Student: How does a binder grip a site where a helix crowded with charges lies beside greasy side chains and the edge of a strand? The target is a bacterial DUF5619 domain-containing protein, and the binder is a nanobody.

Target: METCVPLRRDMLVNPVDIRVDDPSLDFAAAKKIADEAARRISPDATLLAWFDRKEGAFSPVWGCSGRAKPSWLVYAESRGGNIVIDINDEAYVFVYLG

Starting nanobody: QVQLQESGGGLVQPGGSLRLSCAASGDNFDAYSYGWYRQAPGHQRELVAVKFSDSVELYTESVKGRFTISRDNARKMVYLQMNSLKPEDTAVYYCNAERREERGGSLIEYDYWGQGTQVTVSS

Predicted structure:
């Protein structure tokens, strides 16, 4: 059974919001920005999970389990993820352990 | 070298507004990202907002939608517009300028802070 719960903002705990006024923003650029933001919060931040709405891509790839949250977000929370970077209203989301 | 001087703090009622200013002096204003941090008594200093460039800005959840960071490159000024203020916004607010560069394989970090300006939100 593979029914994936779409990401909603209210699923994010204490997100740090980043606004990027650049219509050409892609995943690589978003990740660089998120990494820098995470470093300002915790110098040793380690990326646990990410989501790219435009491409419909995410990591880690984990089957949909029927949980209340996307599996990549459940994974990151189970690993202690405590830094949530939300770029352009969930266009990209990155979760770090810091 | 960058020197930062904050101003604009004060006493304001809940729901009110305040605009903090940070005057930056020194070379290479455009090369830095500028941030506002705050520290309340008994708490660690926390990030509030960052202006990474003219097109990239960051806000923590507690201030999103209420605070706006901006900068004026010609006047070498950084601003924090604070609207819909709440008692929990009471803190000393610090302006920060940060730049990182790689030189000969080493990462060099430039990190400058103002002295802070008090914001008090109470009736």
């Amino acid at each position: 059974m593979e029914t994936c719960v779409p990401l909603r903002r209210d699923m994010l705990v204490n997100p740090v919001d980043i606004r990027v006024d650049d219509p050409s923003l892609d995943f690589a650029a978003a990740k660089k920005i998120a990494d820098e933001a995470a470093r300002r919060i915790s110098p040793d931040a380690t990326l646990l999970a990410w989501f790219d709405r435009k491409e419909g891509a995410f990591s880690p790839v984990w089957g949909c389990s029927g949980r209340a949250k996307p599996s990549w977000l459940v994974y990151a929370e189970s690993r202690g993820g405590n830094i949530v970077i939300d770029i352009n209203d969930e266009a990209y989301v990155f979760v770090y352990l810091g | 070298q960058v020197q930062l001087q904050e101003s604009g703090g004060g006493l304001v009622q809940p729901g009110g507004s305040l605009r903090l200013s940070c005057a930056a002096s020194g070379d290479n204003f455009d090369a830095y990202s500028y941030g506002w941090y705050r520290q309340a008594p008994g708490h660690q200093r926390e990030l509030v907002a960052v202006k990474f460039s003219d097109s990239v800005e960051l806000y923590t959840e507690s201030v999103k939608g209420r605070f706006t960071i901006s900068r004026d490159n010609a006047r070498k000024m950084v601003y924090l517009q604070m609207n819909s203020l709440k008692p929990e916004d009471t803190a000393v607010y610090y302006c920060n300028a940060e730049r990182r560069e790689e030189r000969g394989g080493s990462l060099i970090e430039y990190d400058y802070w103002g002295q802070g300006t008090q914001v008090t939100v109470s009736s």

Tutor: It has to reconcile charge, shape and backbone hydrogen bonding. Initially, the nanobody's CDR2 pairs with the target strand at Asp17, Arg19 and Asp21, while side chains from all three CDRs meet the helix around Arg40. Numbering runs sequentially along each chain, without an antibody scheme. Every structure and effect on binding here comes from a prediction model, not from measurement.

Student: The first round swaps F52Q in CDR2. How does it score?

Tutor: Above the start, so it becomes the working design. Phe52 lay against the target's Glu36, Ala37 and Arg40. Gln52 gives up Ala37 but hydrogen-bonds to Arg40, which may suit this polar spot. Nearby, the binder's Asn96 loses its bond to Arg40, and its Glu98 no longer packs on Arg40 or sits near the like-charged Glu36.

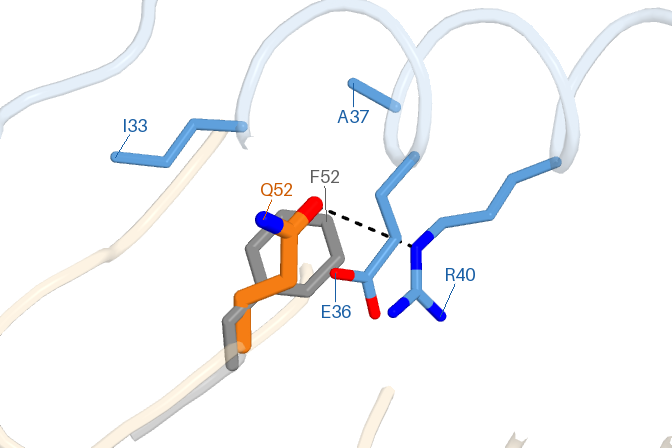
F52Q, with the old side chain gray, the new one orange, and target residues Ile33, Glu36, Ala37 and Arg40 blue. In every panel, a dashed line is a polar contact in that particular model; the description keeps to bonds found in a majority of the models.

Student: What about E102P in CDR3?

Tutor: It scores about level and is left behind. Neither glutamate nor proline keeps steady contact with the target there.

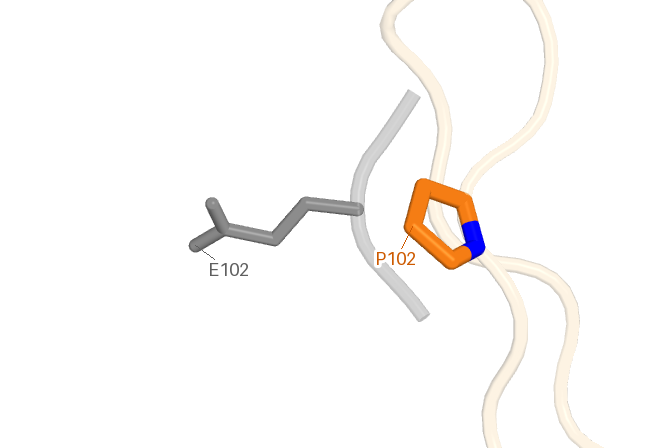
E102P, with no target residue near enough to draw.

Student: And E98I, in the same loop?

Tutor: That falls far below the working design. Glu98 forms salt bridges with the target's Arg39 and Arg40. Isoleucine cannot balance their charge, which probably explains why no reliable binding arrangement emerges.

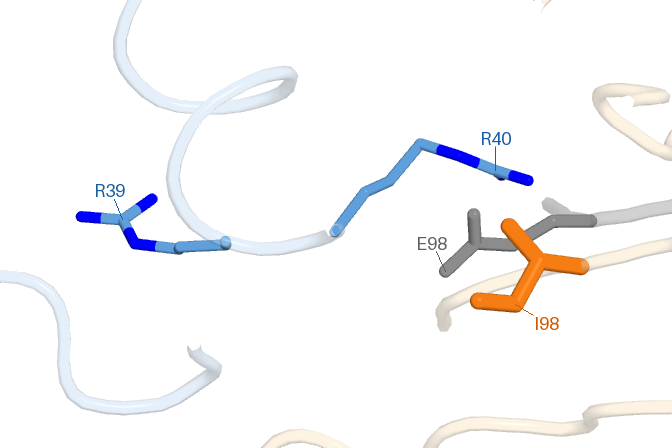
E98I beside target Arg39 and Arg40.

Student: What does E57T do in CDR2?

Tutor: It scores above the working design and is carried forward. Both residues make the same backbone hydrogen bond with the target's Arg19, so the contacts don't explain the gain. Threonine's general preference for strands might help.

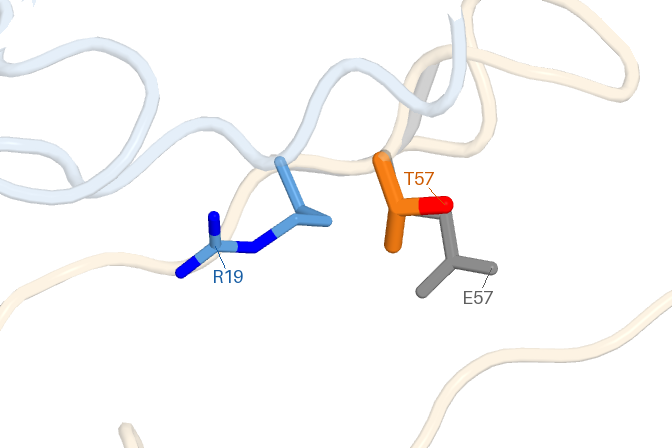
E57T beside target Arg19.

Student: Next door, how does L58F fare?

Tutor: Far below. Leu58 nestles against the target's Val16, Ile18 and Ala37, a hydrophobic patch between strand and helix. With phenylalanine the placement becomes uncertain, perhaps because the rigid ring fits poorly.

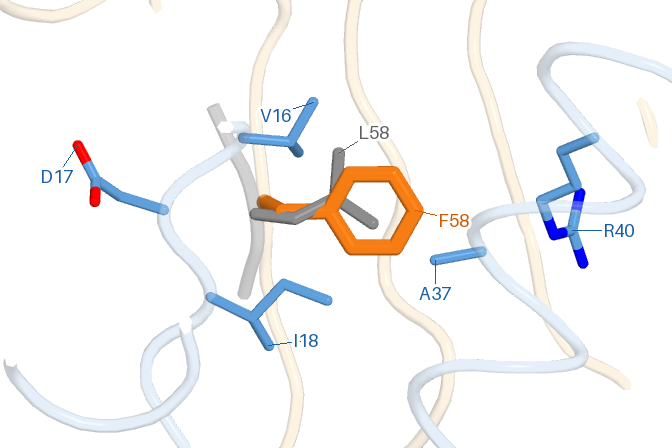
L58F among target Val16, Asp17, Ile18, Ala37 and Arg40.

Student: Suppose a round combines V50R in CDR2 with R100Y in CDR3?

Tutor: The pair lands far below, without a dependable docking position. Val50 rested on the target's Arg40, and Arg100 on the like-charged Arg39. A new arginine beside Arg40 could be repelled, but neither swap can be blamed alone.

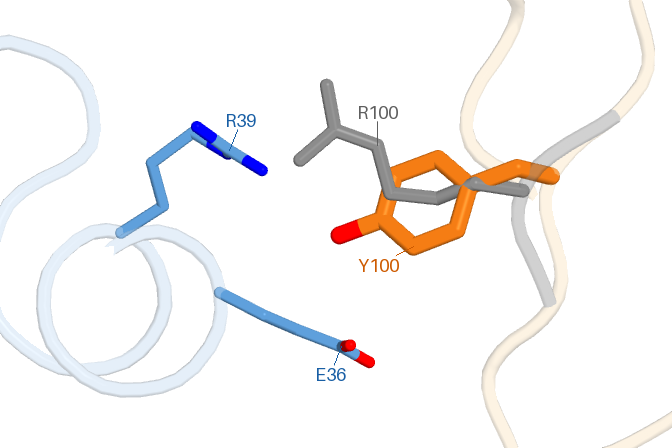
R100Y near target Glu36 and Arg39, with the variant overlaid on the earlier pose.

Student: And R100T by itself?

Tutor: The score hardly moves, and Arg100 stays. Threonine only grazes the target's Arg39, while the binder's Glu109 gains a salt bridge to it. Lost packing and more favorable charges may cancel out.

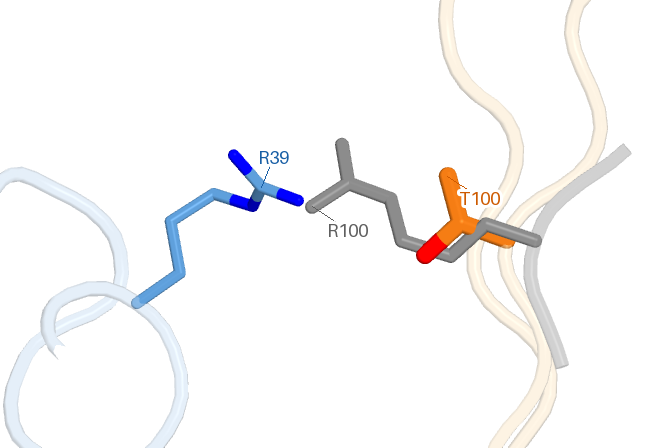
R100T beside target Arg39.

Student: Where does E98Y come out?

Tutor: Far below the working design, in which Glu98 forms a salt bridge with the target's Arg40. Tyrosine merely leans on that arginine, and the binder's Gln52 loses its hydrogen bond to it too. Taken with isoleucine, this suggests the negative charge matters.

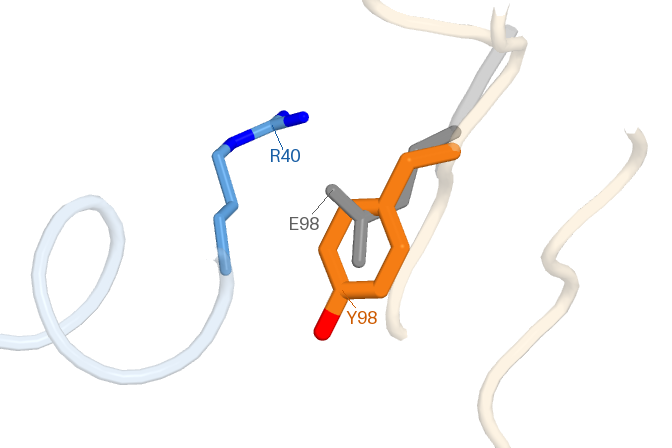
E98Y beside target Arg40.

Student: How about Q52Y?

Tutor: Its score drops far below. Tyrosine still touches the target's Glu36 and Arg40, but Arg40 trades its hydrogen bonds with the binder's Gln52 and Ser33 for bonds with Tyr37 and Asn96. Phenylalanine was tolerated here at the start, so the added hydroxyl may be what unsettles the arrangement.

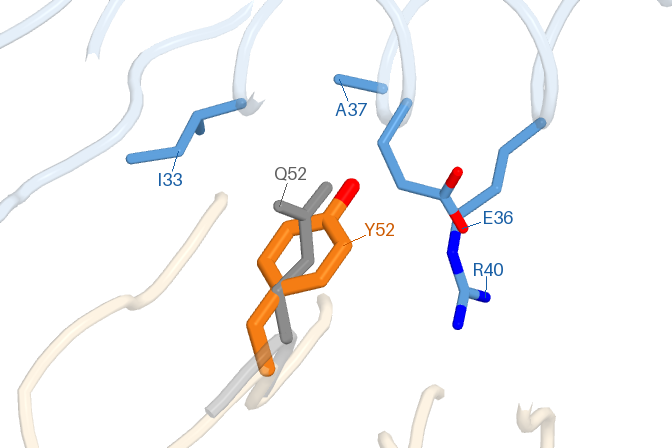
Q52Y with target Ile33, Glu36, Ala37 and Arg40.

Student: What happens with V56R in CDR2?

Tutor: It scores far below, and the model cannot place the nanobody with any certainty. Val56 sits against the target's Val20 and Ile33, greasy neighbors that probably suit a long, charged side chain badly.

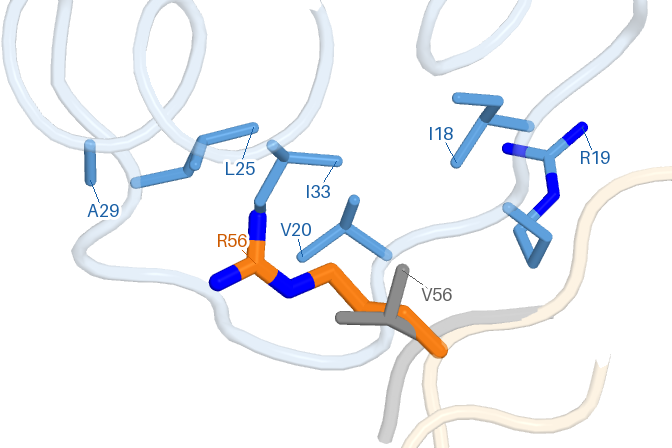
V56R overlaid on the earlier pose, near target Ile18, Val20 and Ile33.

Student: Over in CDR1, what about S33Y?

Tutor: Far below the working design. Ser33 hydrogen-bonds to the target's Arg40, whereas tyrosine finds no lasting contact. Its ring presumably puts the hydroxyl out of position.

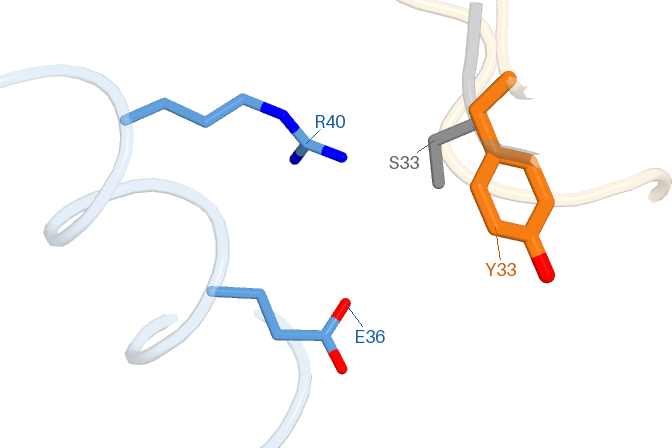
S33Y near target Glu36 and Arg40.

Student: What comes of L58D?

Tutor: A score far below, with the nanobody docked differently. Aspartate holds none of leucine's contacts with the target's Val16, Ile18 and Ala37. Burying a charge on that patch would likely be costly.

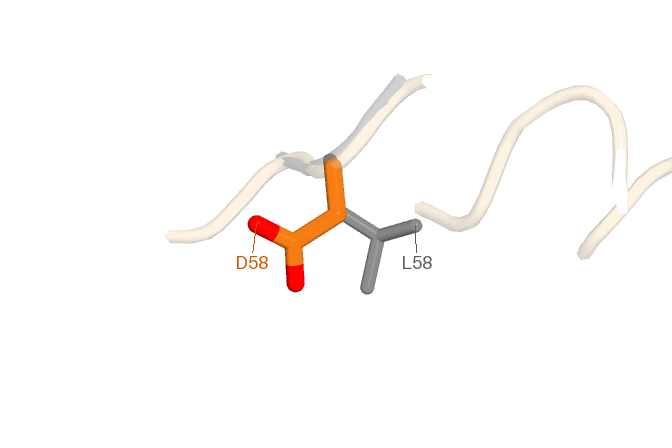
L58D, with the old binder overlaid on the new pose and no target residue close enough to show.

Student: And S55P together with L58S, both in CDR2?

Tutor: They score far below, and the binder again shifts. Ser55 made a backbone hydrogen bond with the target's Asp21, and Leu58 covered the hydrophobic patch, but neither replacement stays in touch with the target. Proline lacks a backbone NH and serine is small and polar, so either could be responsible.

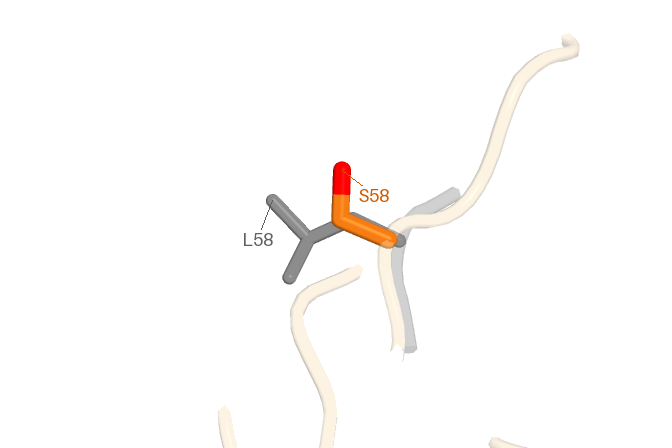
L58S, with the old binder laid onto the new pose and no target residue within drawing range.

Student: How does L58A compare?

Tutor: It sits far below the working design, with no convincing complex. Alanine is nonpolar but probably too short to span the target's Val16, Ile18 and Ala37. The swaps here suggest that both leucine's shape and its greasiness count.

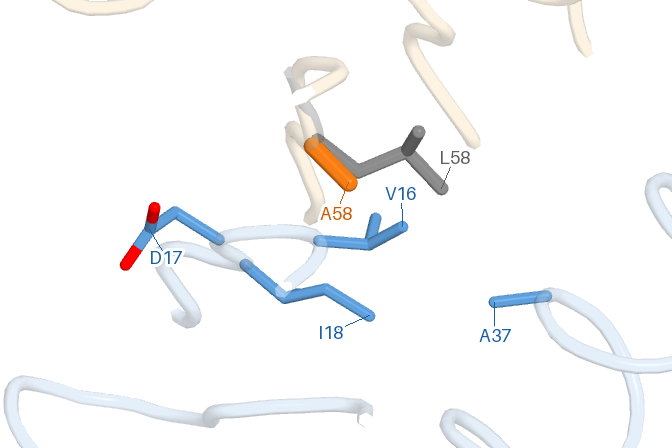
L58A superimposed on the earlier pose, with target Val16, Asp17, Ile18 and Ala37.

Student: What about Y34H in CDR1 along with Q52F?

Tutor: That round scores about even, so neither is adopted. Position 34 has no steady target contact either way. Phe52 loses the hydrogen bond to the target's Arg40 but regains Ala37, while the binder's Glu98 packs on Arg40 and its Arg100 forms a salt bridge with Glu36. Glutamine's advantage may therefore depend on its surroundings.

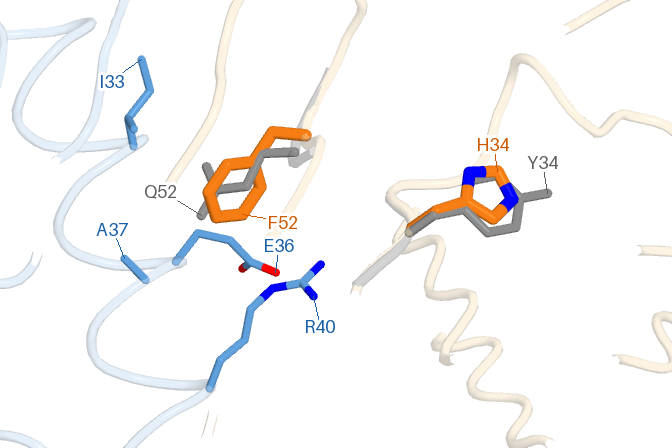
Q52F and Y34H, with target Ile33, Glu36, Ala37 and Arg40.

Student: And S33A with S55G?

Tutor: Together they fall far below, leaving the docking unresolved. Alanine lacks the hydroxyl that Ser33 offers the target's Arg40, and glycine may loosen the backbone that pairs with Asp21. Their effects can't be separated.

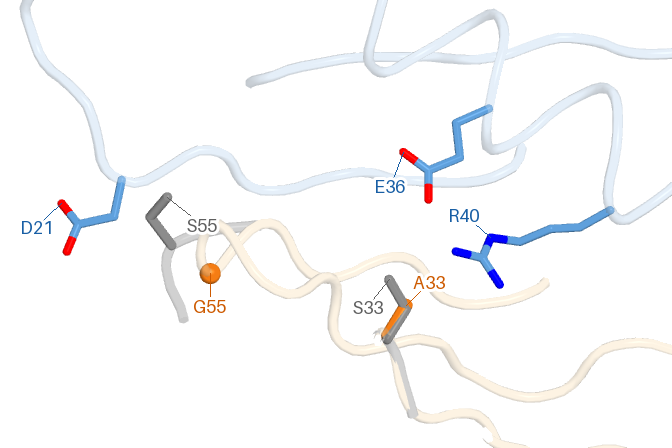
S55G and S33A set onto the earlier pose, near target Asp21, Glu36 and Arg40.

Student: How does Y34H do when paired with E98D?

Tutor: This scores above the working design, and both swaps are kept. His34, like tyrosine, makes no steady target contact, and Asp98 preserves the salt bridge to the target's Arg40. A shorter acid might hold that bridge more firmly, but the contacts don't show why the pair gains, and neither swap is tested alone.

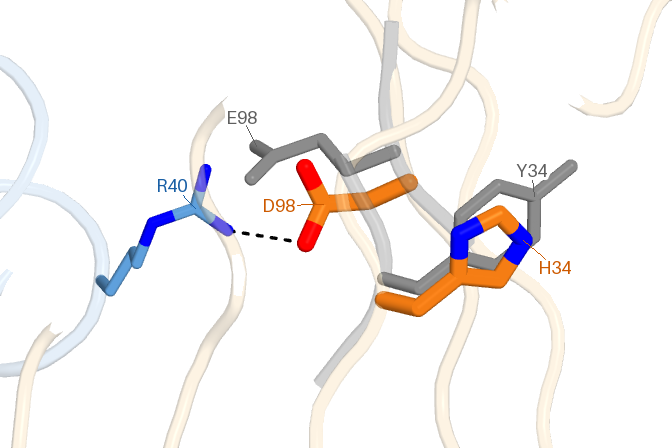
E98D and Y34H, with target Arg40.

Student: What does Y59W bring in CDR2?

Tutor: No real change in score, so Tyr59 remains. Tryptophan keeps the backbone hydrogen bond with the target's Asp17 and adds packing against Arg19, without evident benefit.

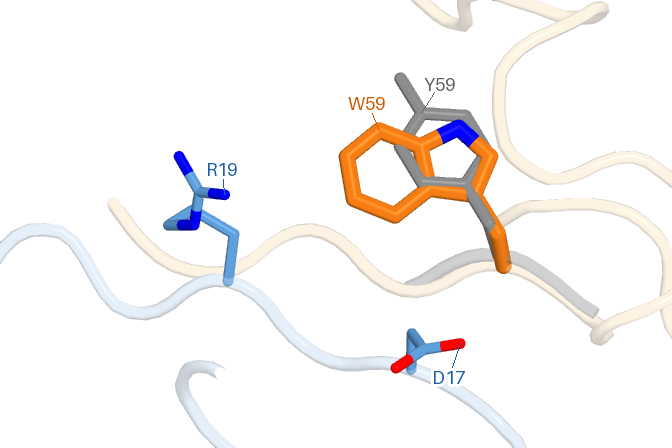
Y59W beside target Asp17 and Arg19.

Student: Which design comes out best overall?

Tutor: The one carrying Y34H, F52Q, E57T and E98D. It scores far above the start, and its interface is predicted with confidence.

Final nanobody: QVQLQESGGGLVQPGGSLRLSCAASGDNFDAYSHGWYRQAPGHQRELVAVKQSDSVTLYTESVKGRFTISRDNARKMVYLQMNSLKPEDTAVYYCNADRREERGGSLIEYDYWGQGTQVTVSS

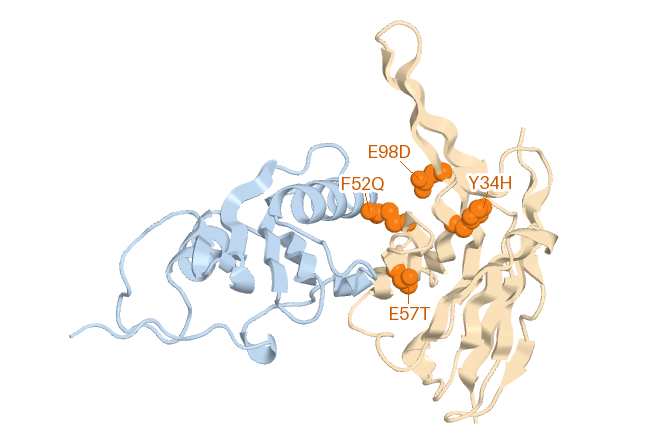
The final complex, with the target pale blue, the binder pale orange, and side chains that differ from the start as orange spheres.

Student: So what does this target want from a binder?

Tutor: The predictions favor a CDR2 that pairs with the target's strand, the backbones of Ser55, Thr57 and Tyr59 meeting Asp21, Arg19 and Asp17. Between them, well-fitted hydrophobic side chains are preferred: Val56 against Val20 and Ile33, and Leu58 against Val16, Ile18 and Ala37. The framework adds Glu61 against the target's Asn14 and Pro15, and Lys64 in salt bridges with Asp17 and Asp89, though no swap tests either.

On the helix, the predictions center on the target's Arg40. They favor an acid at binder position 98, a small hydrogen-bonding residue at 33, and glutamine, or in some settings phenylalanine, at 52, with Leu47 and Val50 packed alongside. Positions 59, 100 and 102 tolerate the single swaps tried. The changes to avoid are removing the charge at 98, putting tyrosine at 33 or 52, adding charge at 56 or 58, and making Leu58 either bulkier or smaller.